# Sequence changes in a nanobody against excisionase

The target is excisionase: MPQVKIKEIIYTPTGGTEEPTGGDYEHLMQRWQGLTLPTAKQFVKEMRENAEFEQYVFNPTHKLMFVDYEGFRKFWKWKQLNRYRAKKISLAEIESDKALAKRLGF

The starting binder is a nanobody, numbered sequentially along its chain: EVQLLESGGGEVQPGGSLRLSCAASGFTVSRYNMHWYRQAPGKQREWVSTIMAIGIIFYAESVKGRFTISRDNAKNTLYLQMSSLRAEDTAVYYCARKDDEDLKELVWGQGTLVTVKP

All structures and all effects of sequence changes described here come from computer prediction, not measurement.

1. Is the mutant with valine in place of the binder's Ile56 a downgrade from the starting design? No, it is a predicted upgrade and becomes the incumbent, the best design so far. Either side chain at this CDR2 position rests against target Tyr11 and Phe66, while binder Trp47 loses its contact with target Pro60. The smaller valine may fit more comfortably, though the contacts do not explain the gain.

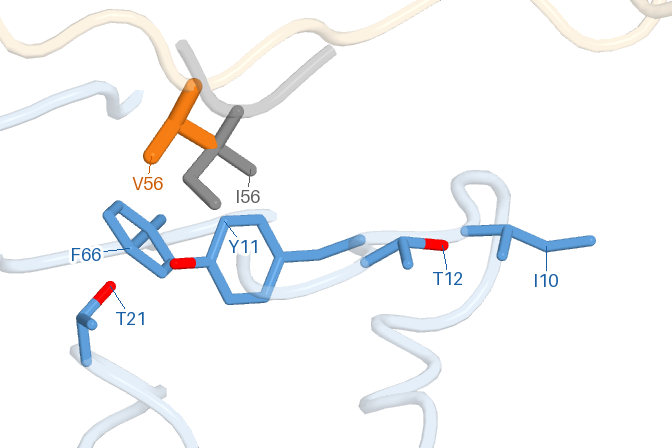
Valine (orange) in place of Ile56 (gray), with target residues including Tyr11 and Phe66 (blue). These views use one predicted model apiece and draw its polar contacts as dashes; a bond that most other predictions lack is treated as absent in the text.

2. Do serine in place of Arg31 and valine in place of Phe58 give the binder better affinity? No, predicted affinity is poorer. In CDR1, residue 31 only grazes target Gln55 either way. In CDR2, the binder's Phe58 lies against target Ile9, Phe58 and Phe66, whereas valine reaches only target Phe58. Lost hydrophobic contact is the likelier cause.

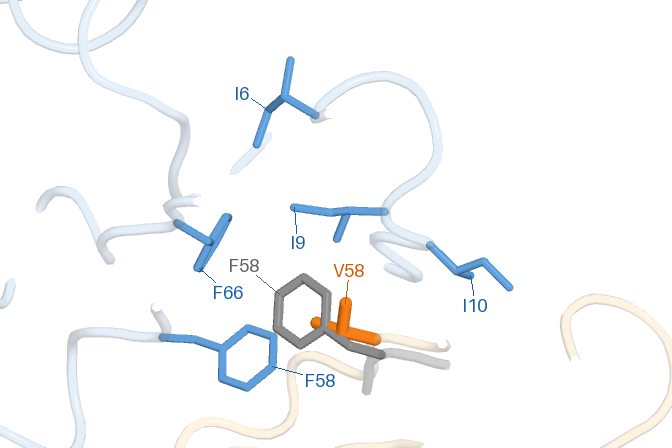
Valine in place of binder Phe58, near target Ile9, Phe58 and Phe66.

3. What is the verdict on valine in place of the binder's Asn33 and aspartate in place of its Phe58? Unfavorable: predicted binding is far weaker, with no reliable placement on the target. Asn33 in CDR1 hydrogen-bonds to the backbone of target Glu54 and Val57, which valine's side chain cannot do. Aspartate brings charge to a hydrophobic patch. Either change could be responsible.

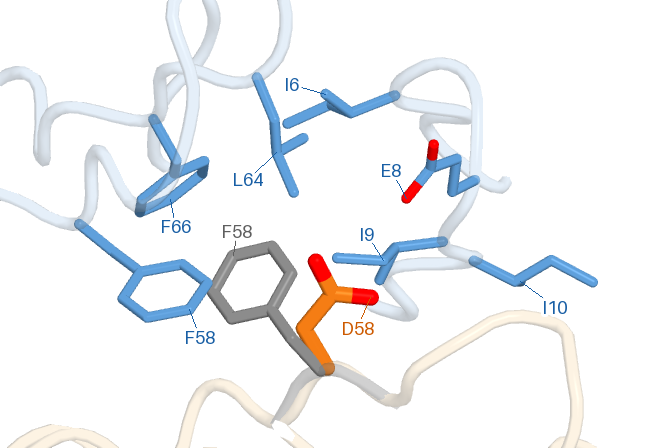
Aspartate in place of binder Phe58, overlaid on the incumbent's pose near target Ile9, Phe58 and Phe66.

4. What do glutamine in place of Val56 and aspartate in place of Leu103 do to the binder's affinity? They lower predicted affinity sharply, leaving the binding geometry uncertain. In the incumbent, Val56 meets target Tyr11 and Phe66, and Leu103 in CDR3 lies along target Glu49, Asn50 and Ala51. Polar groups are costly to bury, which may matter at either site.

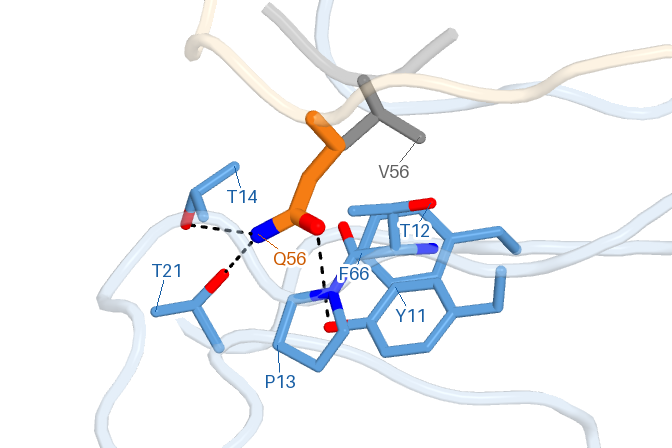
Glutamine in place of Val56, near target Tyr11 and Phe66.

5. What does tryptophan in place of both Met52 and Val56 of the binder do to the interaction? It greatly loosens the modelled interaction, and no convincing complex emerges. The flexible Met52 of CDR2 nestles among target Tyr56, Val57, Phe58 and Phe66, and binder Val56 also meets Phe66. Two bulky rings probably overcrowd this area.

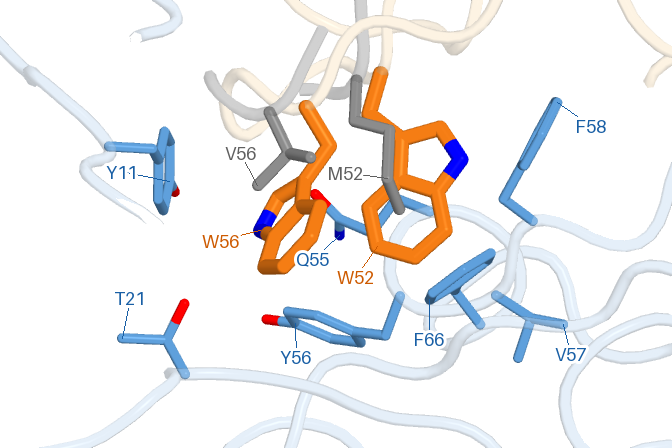
Tryptophan in place of Met52 and Val56, near target Tyr11, Tyr56, Phe58 and Phe66.

6. Do lysine in place of Ile57 and isoleucine in place of Tyr59 make this a better or a worse binder? Neither: predicted binding is comparable, and the incumbent stays. Lysine leans on target Ile10, which Ile57 only brushes. Binder residue 59 trades faint contacts with target Glu8 and Ile9 for faint ones with Ile6 and Glu8. Both CDR2 positions appear peripheral.

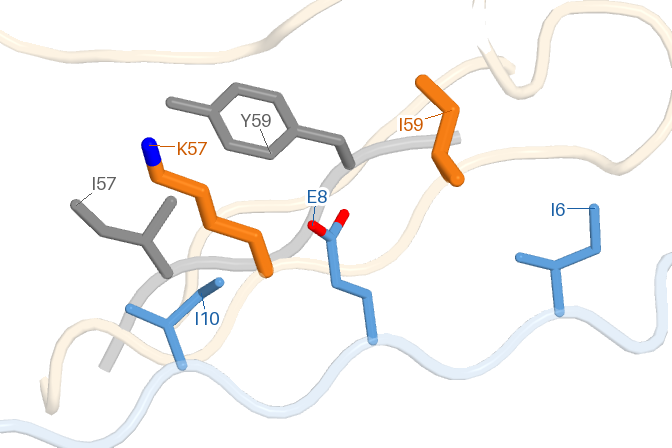
Lysine in place of Ile57 and isoleucine in place of Tyr59, near target Ile6, Glu8 and Ile10.

7. Should the mutant with valine in place of Ile54 and leucine in place of Ile57 be considered a downgrade? No, it is a predicted upgrade, and both CDR2 changes carry forward. Valine keeps the contacts with target Tyr56 and Asp68 using less bulk. Leucine skims target Tyr11 and Thr12 as well as Ile10. This mutant alone cannot separate their effects.

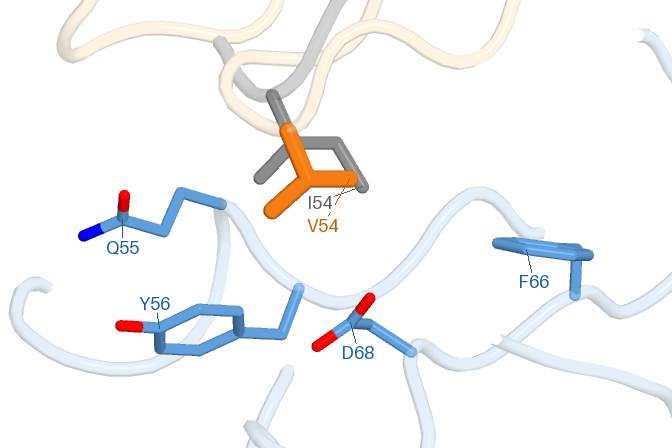
Valine in place of Ile54, near target Tyr56 and Asp68.

8. Does isoleucine in place of Leu57 give the binder better affinity than the incumbent has? No, predicted affinity is about equal, so leucine stays. Reverting removes the light touches on target Tyr11 and Thr12 at no evident cost, which points to binder Val54 as the source of the preceding gain.

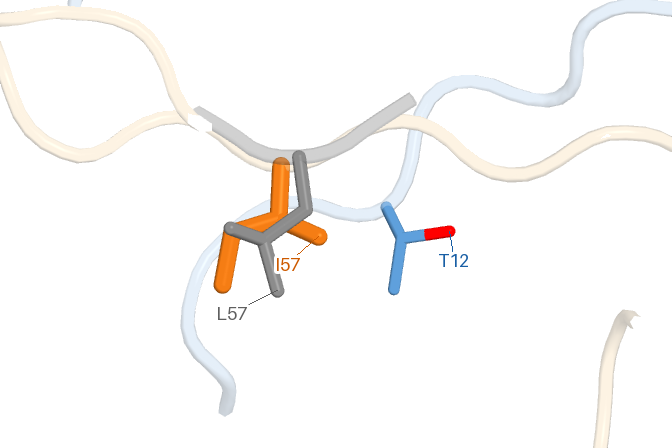
Isoleucine in place of Leu57, near target Thr12.

9. What is the verdict on tyrosine in place of the binder's Arg31 and valine in place of its Phe58? Unfavorable: computed binding is far weaker, and the binder finds no dependable position. Valine again removes the ring that meets target Ile9, Phe58 and Phe66. Arg31 hardly reaches target Gln55, but a tyrosine there may add to the damage.

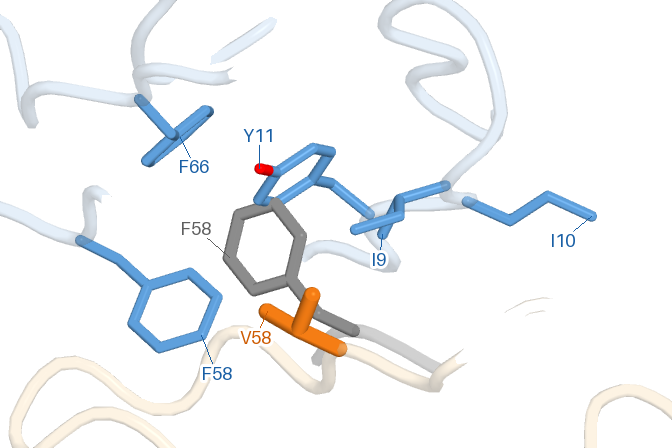
Valine in place of binder Phe58, near target Ile9, Tyr11, Phe58 and Phe66.

10. What does tyrosine in place of the binder's Met52 do to affinity? It lowers predicted affinity steeply, with no trustworthy bound arrangement. The space among target Tyr56, Val57, Phe58 and Phe66 seems to suit a slender, flexible methionine far better than a rigid ring with a polar tip.

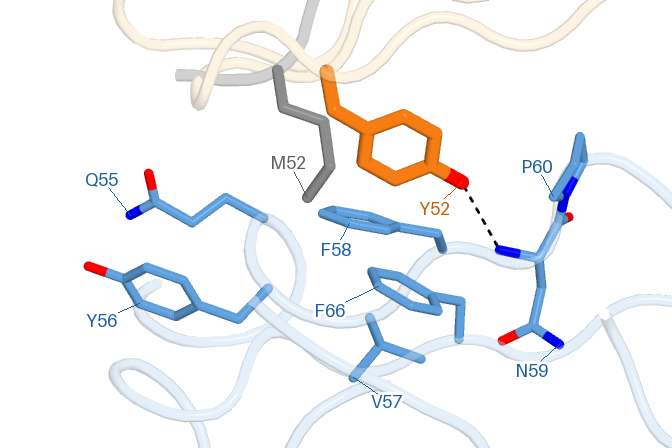
Tyrosine in place of Met52, near target Tyr56, Val57, Phe58 and Phe66.

11. What do threonine in place of the binder's Arg31 and leucine in place of its Val54 do to the interaction? They loosen the predicted interaction greatly. Leucine still meets target Tyr56 and Asp68, while threonine gives up a marginal touch on target Gln55. Framework residues Trp47 and Lys64 lose target Ile6 and Glu8, respectively. The longer leucine may shift the binder, but its effect is not isolated.

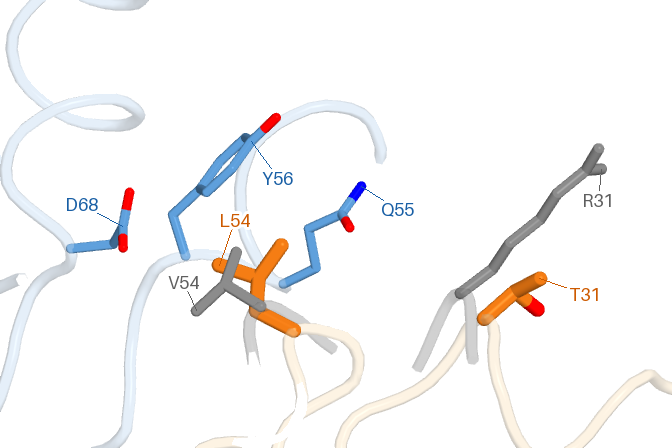
Leucine in place of Val54 and threonine in place of Arg31, near target Gln55, Tyr56 and Asp68.

12. Does valine in place of the binder's Phe58, on its own, make a better or a worse binder? A far worse one, by prediction. Valine still reaches target Ile9 and Phe58 but loses Phe66, and a new contact between binder Lys98 and target Glu54 does not compensate. The ring appears necessary to span the hydrophobic patch.

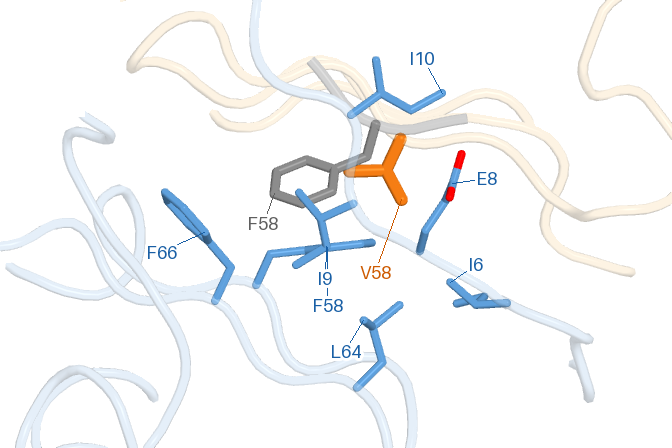
Valine in place of binder Phe58, near target Ile9, Phe58, Leu64 and Phe66.

13. Is the mutant with serine in place of Asp100 and lysine in place of Glu105 a downgrade? No, it is a predicted upgrade and the new incumbent. Neither CDR3 position holds a steady target contact before or after, and binder Trp47 loses target Ile6, so contacts do not explain it. Making the loop less negative may ease repulsion from acidic target residues such as Glu49 and Glu54.

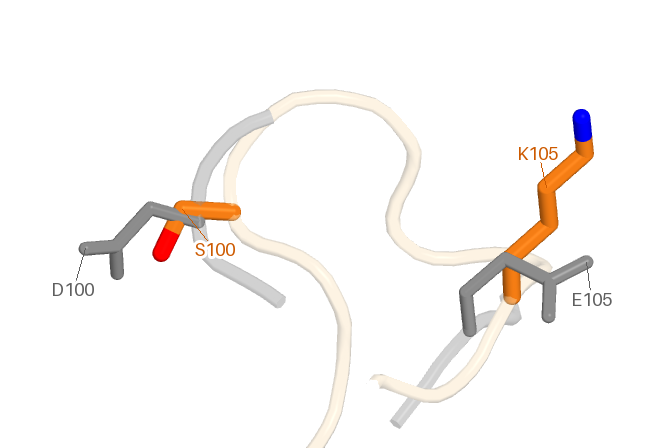
Serine in place of Asp100 and lysine in place of Glu105, with no target residue close enough to draw.

14. Does phenylalanine in place of Leu106 give the binder better affinity? No, computed affinity is about equal, and leucine stays. Neither side chain at this CDR3 position consistently reaches the target, so the ring presumably has nothing to add.

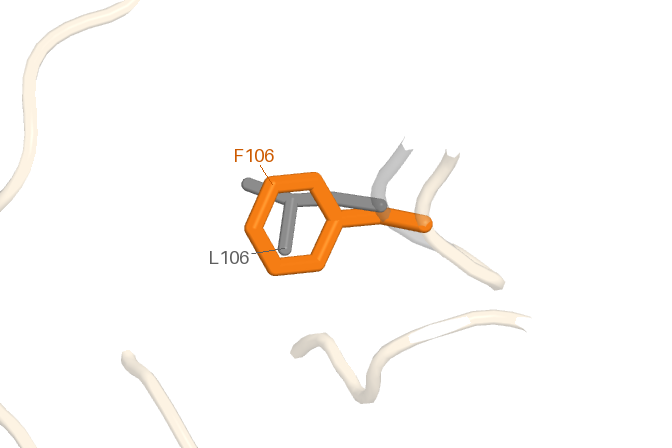
Phenylalanine in place of Leu106, with no target residue nearby.

15. What is the verdict on glutamine in place of the binder's Arg31 and tyrosine in place of its Phe58? Unfavorable: predicted binding is much weaker. Residue 31 still just brushes target Gln55. Tyrosine keeps target Phe58 and Phe66 but exchanges Ile9 for Ile6. Its hydroxyl may sit poorly in this nonpolar patch, although glutamine could share the blame.

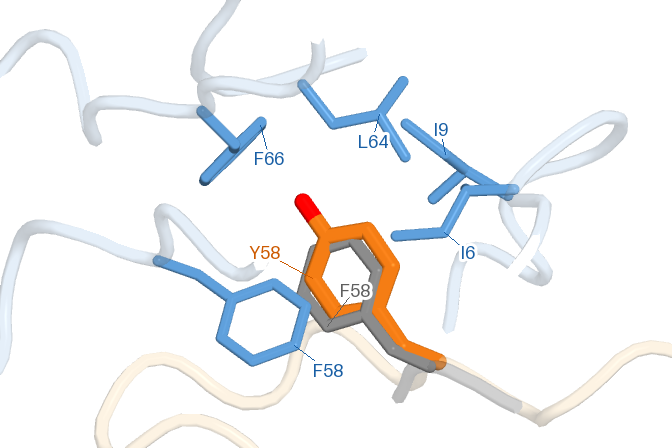
Tyrosine in place of binder Phe58, near target Ile6, Ile9, Phe58 and Phe66.

16. What do serine in place of Val54 and isoleucine in place of Val56 do to the binder's affinity? They lower expected affinity greatly. Serine loses target Tyr56 and scarcely reaches Asp68. Isoleucine keeps target Tyr11 and Phe66 but undoes an earlier favorable change. Both may contribute, despite an added hydrogen bond from binder Asn33 to the backbone of target Gln55.

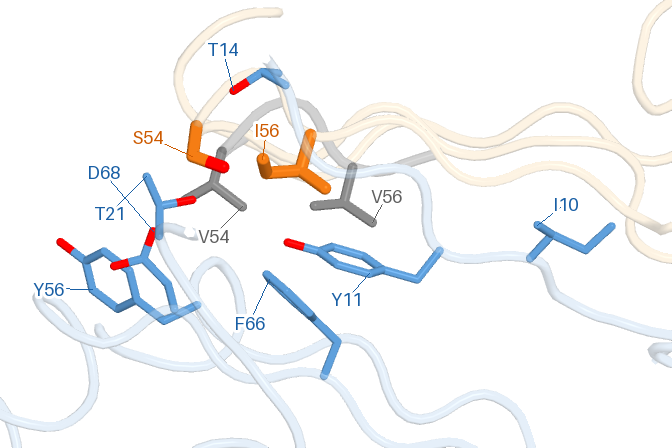
Serine in place of Val54 and isoleucine in place of Val56, near target Tyr11, Tyr56, Phe66 and Asp68.

17. What does asparagine in place of the binder's Asp102 do to the interaction? Nothing notable: the modelled interaction holds, and the incumbent stays. This CDR3 residue has no lasting target contact in either form, though binder Lys64 loses target Ile10. Removing a negative charge from the loop is evidently not always enough to help.

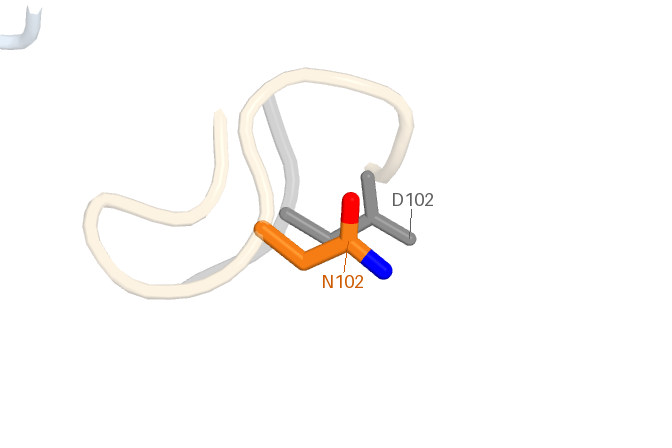
Asparagine in place of Asp102, with no target residue nearby.

18. Does leucine in place of Asn33 make this a better or a worse binder? It is predicted to be far worse. Leucine keeps target Gln55 and adds target Phe58, but forfeits the hydrogen bonds to the backbone of target Glu54 and Val57. Binder Val56 also loses target Tyr11. Extra nonpolar contact seems a poor substitute for those bonds.

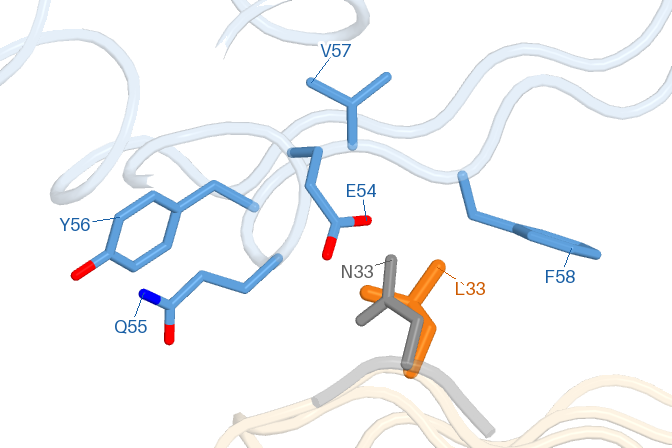
Leucine in place of Asn33, near target Glu54, Gln55, Val57 and Phe58.

The best design carries Val54, Val56, Leu57, Ser100 and Lys105. It is predicted to bind far better than the starting design, with moderate confidence in the modelled interface.

Its sequence is: EVQLLESGGGEVQPGGSLRLSCAASGFTVSRYNMHWYRQAPGKQREWVSTIMAVGVLFYAESVKGRFTISRDNAKNTLYLQMSSLRAEDTAVYYCARKDSEDLKKLVWGQGTLVTVKP

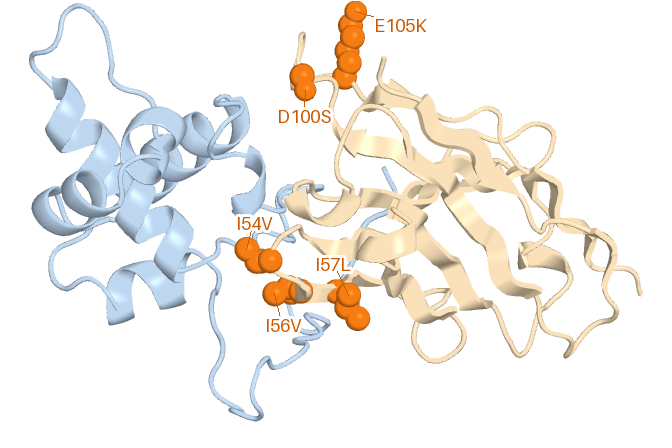
The final complex, with the target pale blue, the binder pale orange and the changed side chains as orange spheres.

Against this target, the predictions favor a closely fitted hydrophobic CDR2. Binder Phe58 supplies a nonpolar ring for target Ile9, Phe58 and Phe66, and Met52 a flexible chain among target Tyr56, Val57, Phe58 and Phe66. Compact valines suit binder position 54, against target Tyr56 and Asp68, and position 56, against target Tyr11 and Phe66. Binder Asn33 provides the polar anchor to the target backbone.

Around this core, binder His35, Trp47 and Thr50 meet target Phe58, and binder Leu103 lies along target Glu49 to Ala51, though none is tested alone. The predictions also favor Ser100 and Lys105 as a pair in CDR3, possibly for their effect on charge. They disfavor valine at binder position 58, tyrosine at 52 and leucine at 33. Less certainly, since the evidence comes from paired changes, they argue against polar groups at 58 and against larger or polar side chains at 54 and 56.